Mutational analysis of a nanobody designed against a YdcH family protein

The target is a YdcH family protein from Pelagibius.

Target sequence: MPQGVSPRRKTYPGSGVASRFRALLLTHRSLEEKLETELKRPLPDTATLRRLKRRKLTIKDELEAIQRLLEAMRTAGEGRQVVHAI

Starting nanobody, numbered sequentially along the chain: QVQLQESGGGLVQAGGSLRLSCVASGRTISDDVMVWFRQAPGKERKFVAAITLEYTNYAESVKGRFTISRDNAKNTVHLQMNSLKPEDTAVYYCHSRAAPNYAQYWGKGTQVTVSS

Predicted complex (target, then binder):
Amino acid sequence: MPQGVSPRRKTYPGSGVASRFRALLLTHRSLEEKLETELKRPLPDTATLRRLKRRKLTIKDELEAIQRLLEAMRTAGEGRQVVHAI
Amino acid sequence: QVQLQESGGGLVQAGGSLRLSCVASGRTISDDVMVWFRQAPGKERKFVAAITLEYTNYAESVKGRFTISRDNAKNTVHLQMNSLKPEDTAVYYCHSRAAPNYAQYWGKGTQVTVSS
């Protein structure tokens, strides 16, 4: 069942996007911790470091894309009733 | 000059389907956040669907009925609209949010009319 008593969360997309953003932040932090742990080992594994760094960059790019999405959604809520057709 | 051009709108019976396309020219949109909005007469523009690099998001009113997709080879974004309802009647706009400069682009819109 949806959040039936939620006060006017109608078709508002923000909660799902915010949840996705938060999940990505937690993953990014986890990857930073794994990188730190691997770097402190006597013989860090180069392949592991490259994989973790690639994943971290992919997540960073998606976090930035989600920020652009959130701004687009906010602008729609603040948009003028007059013309976006130009 | 960057242009977004929507197509695929028209008149359809309730329960029917339409497929909207948004073709971009003047820049490659593969790294852009692409968004569909819609606006009924006298109402605020409302979010419909978006696609980021790896994530899609939908307004609750269209979940399960609409699907956004990206065809980077054709520099195009689609909105497949199934099980259409009269309340889906609106002008549908394609919108892009570019990286890295955060430039914004809007299409001119395509009319969708769903008759009961």
């Amino acid at each position: 069942m949806p959040q039936g008593v939620s006060p006017r969360r109608k078709t508002y997309p923000g909660s799902g996007v915010a949840s996705r953003f938060r999940a990505l932040l937690l993953t990014h932090r986890s990857l930073e911790e794994k990188l730190e742990t691997e770097l402190k080992r006597p013989l860090p594994d180069t392949a592991t470091l490259r994989r973790l760094k690639r994943r971290k960059l992919t997540i960073k790019d998606e976090l930035e894309a989600i920020q652009r999405l959130l701004e687009a959604m906010r602008t729609a809520g603040e948009g003028r009733q007059v013309v976006h057709a130009i | 000059q960057v242009q977004l051009q929507e197509s695929g709108g028209g008149l359809v019976q309730a329960g029917g389907s339409l497929r909207l396309s948004c073709v971009a020219s003047g820049r490659t949109i593969s790294d852009d956040v692409m968004v569909w909005f819609r606006q009924a007469p006298g109402k605020e523009r409302k979010f419909v669907a978006a696609i980021t690099l790896e994530y899609t998001n939908y307004a609750e009113s269209v979940k399960g009925r609409f699907t956004i997709s990206r065809d980077n080879a054709k520099n195009t974004v689609h909105l497949q609209m199934n099980s259409l309802k009269p309340e889906d009647t609106a002008v549908y706009y394609c919108h892009s949010r570019a990286a890295p400069n955060y430039a914004q682009y809007w299409g001119k819109g395509t009319q969708v009319t769903v008759s009961s």

All structures and outcomes described here are computed predictions that no experiment has verified.

1. The first variant carries phenylalanine in place of Leu53, and predicted binding is greatly diminished relative to the parent, here the starting design. Leu53, in the binder's CDR2 loop, rests against target Asp61 and Glu62, and its backbone hydrogen-bonds to Glu62. The variant cannot be placed reliably on the target, possibly because a rigid ring fits this helical surface less well than leucine does.

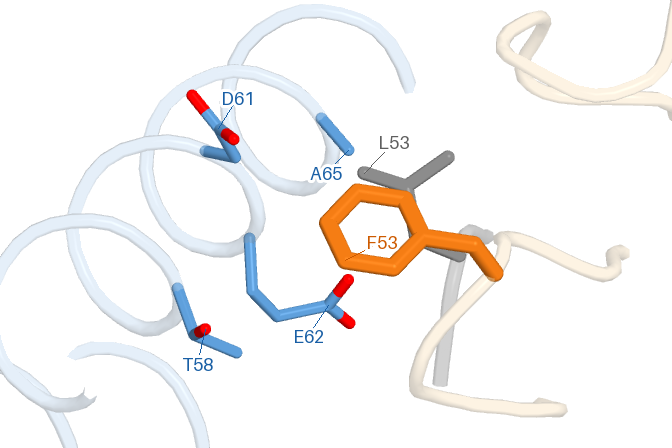
Phenylalanine (orange) in place of Leu53 (gray), laid onto the parent's pose, with target Thr58, Asp61, Glu62 and Ala65 in blue. Dashes in these pictures mark polar contacts in a single prediction; the text follows the consensus of the predictions, so the two can differ.

2. Relative to the parent, glycine in place of Asp31 gives a roughly equivalent predicted binder. This CDR1 residue hydrogen-bonds to target Arg68 through its backbone, and glycine keeps that bond, which suggests that the acidic side chain adds little. The mutation is not carried forward.

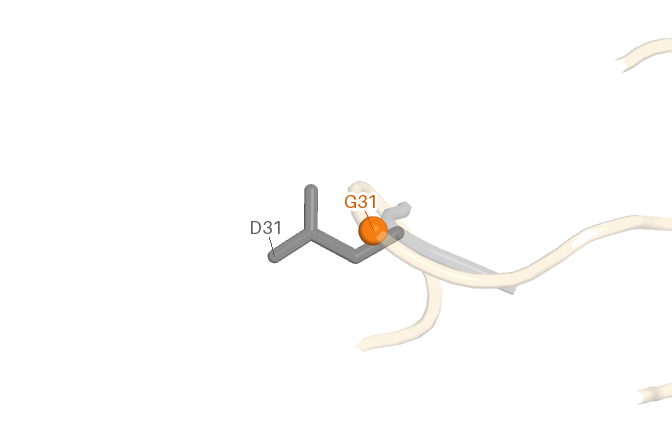
Glycine in place of Asp31, with no target residue near enough to be drawn.

3. Were the binder to take on alanine in place of Val33, the expected result would be a large loss of binding. Val33, in CDR1, sits against target Ala65, Arg68 and Leu69, which lie along one face of a helix. The alanine variant has no dependable pose. The smaller side chain probably leaves this largely nonpolar patch poorly covered.

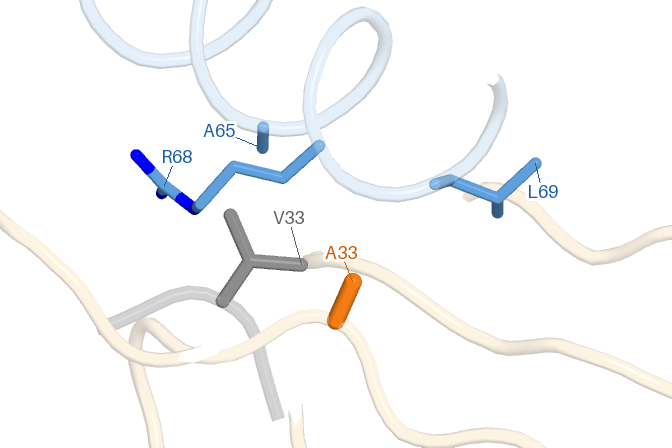
Alanine in place of Val33, beside target Ala65, Arg68 and Leu69.

4. With asparagine in place of Ala50, the binder is predicted to underperform the parent by a wide margin. Ala50, in CDR2, touches target Leu69, whereas the variant's contacts cannot be assigned with confidence. A larger, polar side chain may be hard to accommodate where a methyl group meets a hydrophobic surface.

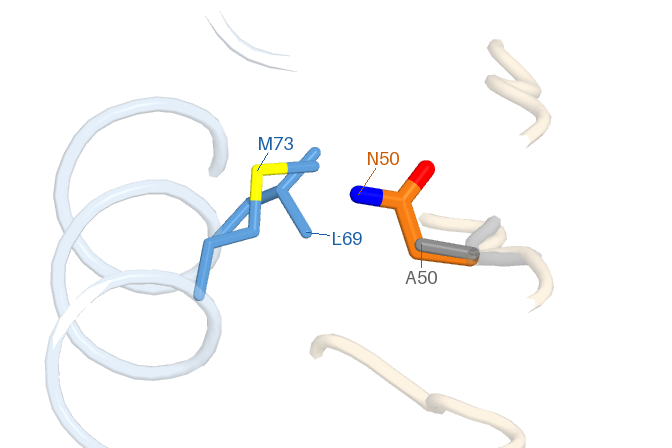
Asparagine in place of Ala50, overlaid on the parent's pose near target Leu69 and Met73.

5. If the binder acquires threonine in place of Leu53, the modelled complex becomes far less stable. No reliable arrangement replaces the parent's contacts with target Asp61 and Glu62. Although those neighbours are acidic, a small polar residue fares poorly here, as phenylalanine does, so the particular shape of leucine may be what matters.

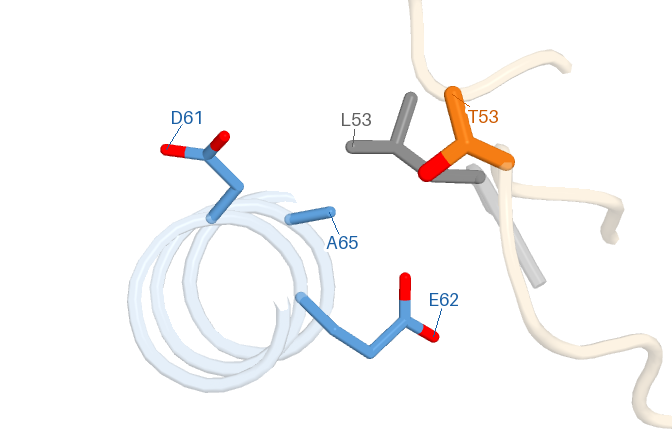
Threonine in place of Leu53, set on the parent's pose beside target Asp61, Glu62 and Ala65.

6. The variant with glutamate in place of Val33 is predicted to be strongly affinity-lowering. Valine's packing against target Ala65, Arg68 and Leu69 gives way to an uncertain pose. Glutamate could in principle pair with Arg68, but it would also put a charge against nonpolar side chains. Together with the alanine result, this suggests a need for hydrophobic bulk.

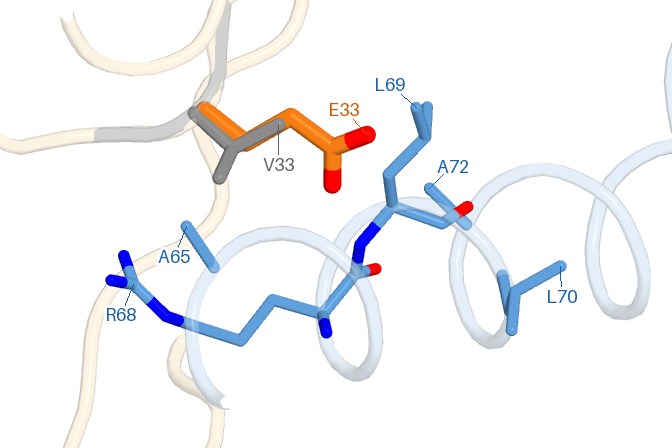
Glutamate in place of Val33, overlaid on the parent's pose near target Ala65, Arg68, Leu69 and Ala72.

7. This variant carries phenylalanine in place of Arg97, and computed binding falls steeply. Arg97, in CDR3, lies along target Arg68, Glu71 and Ala72, hydrogen-bonding to Thr75 and, through its backbone, to Arg68. The variant finds no well-defined position on the target. Phenylalanine lacks arginine's charge, flexibility and side-chain hydrogen-bond donors, any of which could matter here.

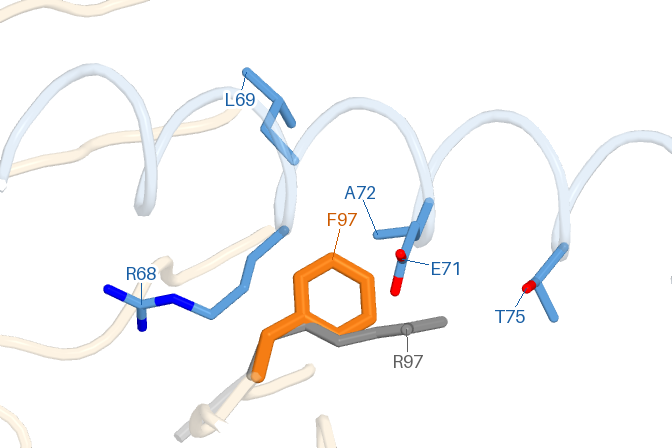
Phenylalanine in place of Arg97, laid onto the parent's pose with target Arg68, Glu71, Ala72 and Thr75.

8. Relative to the parent, glycine in place of Asn57 makes the nanobody a much poorer predicted binder. Asn57, in CDR2, contacts target Val17, and the variant cannot be positioned with any certainty. Glycine removes the side chain available for that contact and may also loosen the loop.

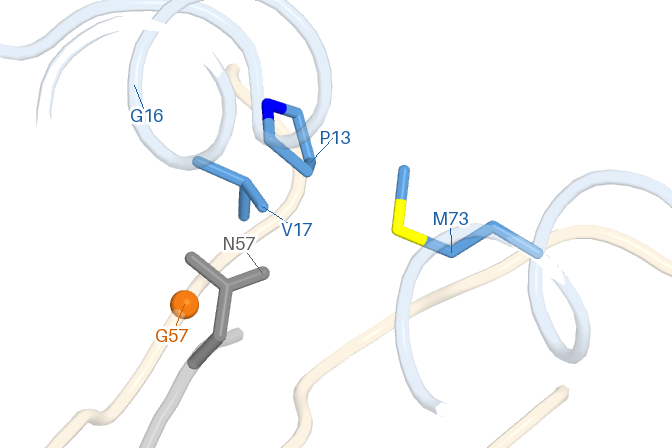
Glycine in place of Asn57, with target Pro13, Gly16, Val17 and Met73.

9. Were the binder to take on valine in place of Leu53, a severe loss of binding would be expected. Leucine's contacts with target Asp61 and Glu62 have no trustworthy counterpart in the variant. Hydrophobicity alone appears insufficient: valine and threonine are shorter and branch next to the backbone, phenylalanine is bulkier, and none seems to reproduce leucine's fit.

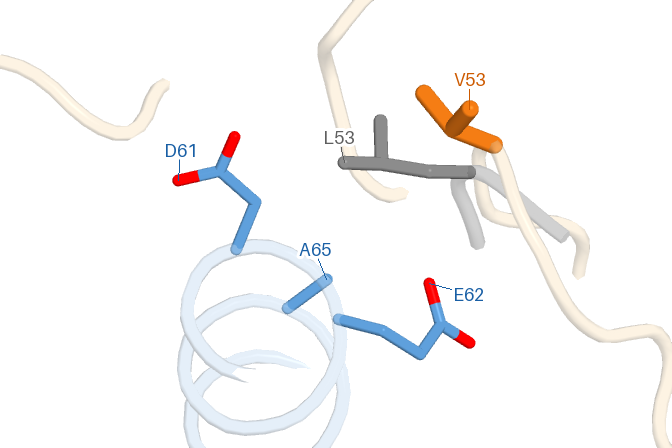
Valine in place of Leu53, superimposed on the parent's pose beside target Asp61, Glu62 and Ala65.

10. With tyrosine in place of Ala99, the binder falls far short of the parent in the predictions. Ala99, in CDR3, only grazes target Arg68, and the variant yields no credible pose. So slight a contact does not explain the loss, though a large ring might crowd the interface or reshape the loop.

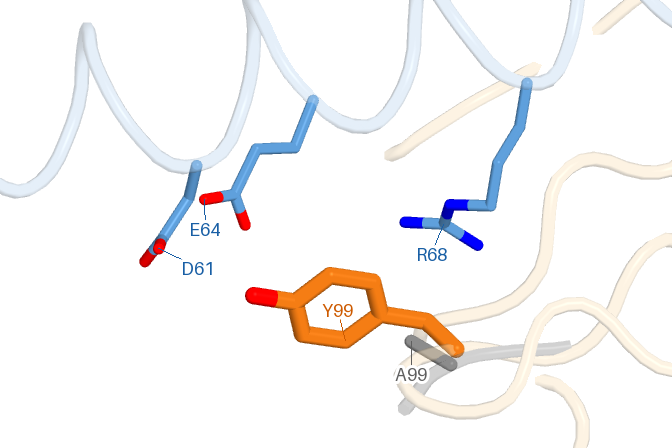
Tyrosine in place of Ala99, set on the parent's pose near target Asp61, Glu64 and Arg68.

11. If the binder acquires leucine in place of Glu54, the complex is predicted to be more stable. This CDR2 position keeps its backbone hydrogen bond to target Glu62 and now also packs against Thr58 and Glu62. The gain plausibly reflects added packing and the removal of a negative charge beside an acidic patch. Elsewhere, binder Leu53 reaches target Ala65, binder Tyr55 trades target Val17 for Leu24 and Glu62, and binder Asp31 loses its backbone bond to target Arg68. This variant becomes the parent.

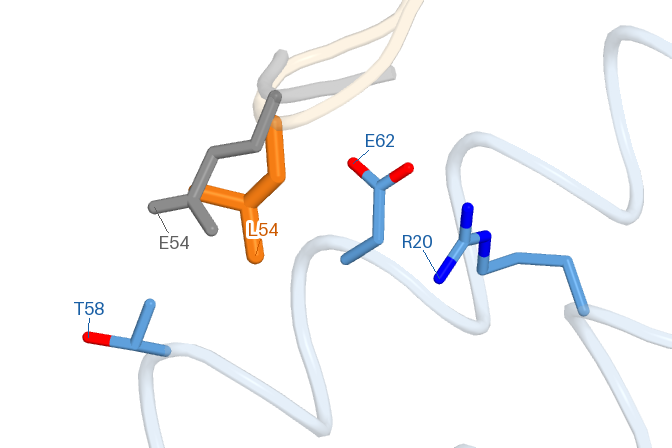
Leucine in place of Glu54, with target Arg20, Thr58 and Glu62.

12. The variant with valine in place of Thr52 is computed to have sharply lower affinity. Thr52, in CDR2, hydrogen-bonds to target Glu62 and nestles against Ala65 and Leu69, while the variant's placement is unresolved. Valine is nearly the same shape but has a methyl instead of the hydroxyl, so the missing hydrogen bond is the likely cause.

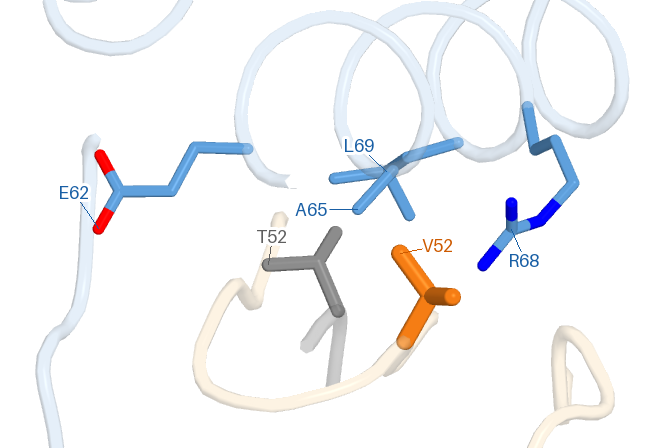
Valine in place of Thr52, with target Glu62, Ala65, Arg68 and Leu69.

13. This variant carries arginine in place of Tyr102, and predicted binding is enhanced. Tyr102, in CDR3, leans on target Arg68. Arginine retains that contact and adds a salt bridge to target Glu71, while the backbone bond from binder Asp31 to Arg68 returns. The new charge pair probably accounts for the improvement, and this variant, which also carries Leu54, becomes the parent.

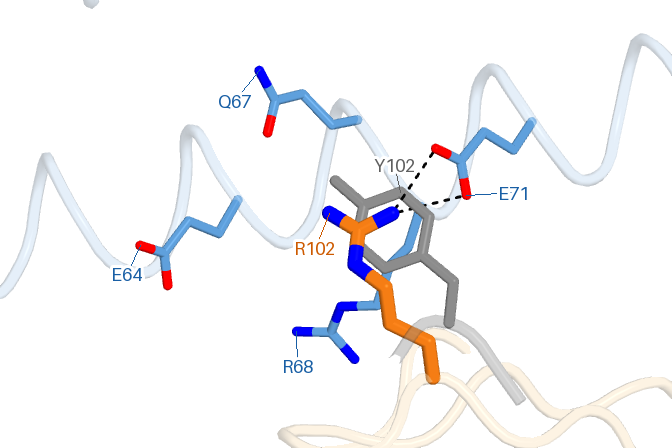
Arginine in place of Tyr102, with target Glu64, Gln67, Arg68 and Glu71.

14. Relative to the parent, glutamine in place of Arg97 is expected to give a poorer binder. In this parent, Arg97 forms a salt bridge with target Glu71. Glutamine preserves the backbone bond to target Arg68 and the packing against Arg68 and Ala72, but loses both the bridge and the packing at Glu71. Taken with the phenylalanine result, this points to the value of a long, positively charged side chain, and Arg97 stays.

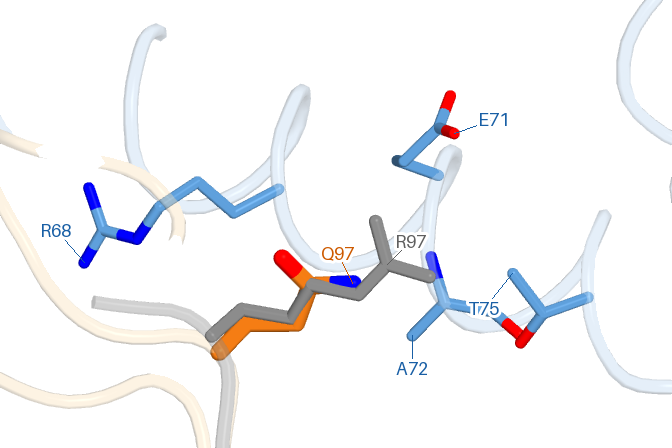
Glutamine in place of Arg97, with target Arg68, Glu71, Ala72 and Thr75.

15. Were the binder to take on leucine in place of Ala50, the predicted result would be a major loss of binding. Alanine abuts target Leu69, and although leucine suits that neighbour chemically, no convincing complex emerges. Since polar asparagine and nonpolar leucine both fare badly, limited space is the simplest explanation.

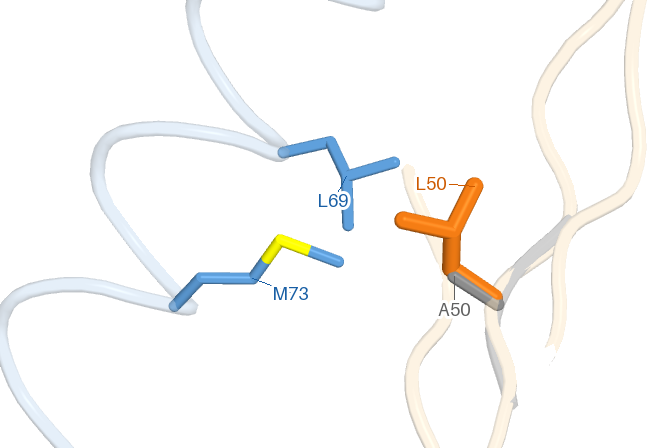
Leucine in place of Ala50, laid onto the parent's pose near target Leu69 and Met73.

16. With glycine in place of Tyr55, the binder is modelled as performing far below the parent. Tyr55, in CDR2, spans target Arg20, Leu24 and Glu62, linking helical segments that are distant in sequence. The variant has no reliable pose, probably because glycine gives up this broad contact and makes the loop more flexible.

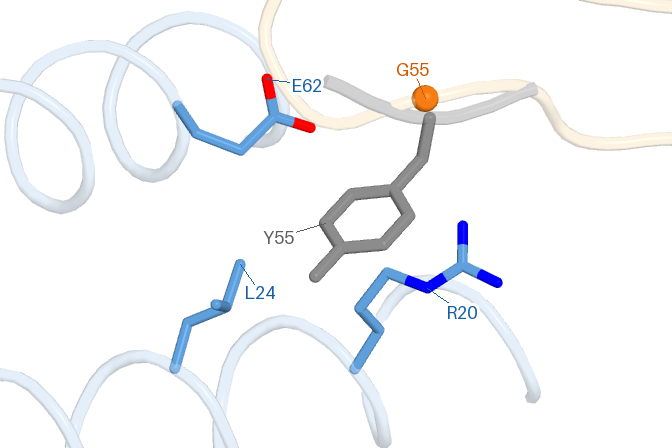
Glycine in place of Tyr55, overlaid on the parent's pose with target Arg20, Leu24 and Glu62.

The best design overall is variant 13, with leucine in place of Glu54 and arginine in place of Tyr102. It is predicted to bind better than the starting design, with moderate confidence in the modelled interface.

Final sequence: QVQLQESGGGLVQAGGSLRLSCVASGRTISDDVMVWFRQAPGKERKFVAAITLLYTNYAESVKGRFTISRDNAKNTVHLQMNSLKPEDTAVYYCHSRAAPNRAQYWGKGTQVTVSS

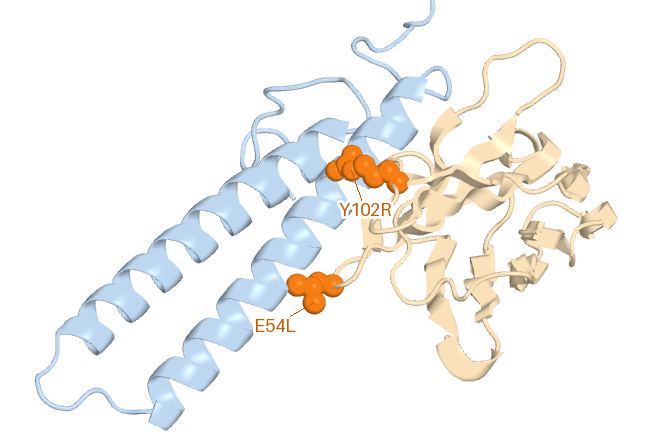
The final complex, with the target in pale blue, the binder in pale orange, and the Leu54 and Arg102 side chains as orange spheres.

The predictions favor a binder that follows the target's helical surface from Thr58 to Thr75 and also reaches Val17, Arg20 and Leu24. Around target Glu62, they favor a CDR2 with a hydroxyl at position 52, leucines at 53 and 54, and a large side chain such as tyrosine at 55, supported by Asn57 against target Val17 and Arg20. Target Leu69 is best met by nonpolar residues of closely matched size, valine at 33 and alanine at 50, while target Glu71 favors arginines at 97 and 102. Framework Phe37, Lys46 and Phe47 also touch the target, but their importance is untested.

The predictions disfavor acidic residues at binder positions 33 and 54, added bulk at 50 and 99, and trimmed side chains at 33, 55 and 57. They also argue against changing the shape of Leu53, removing the hydroxyl of Thr52 or neutralizing Arg97.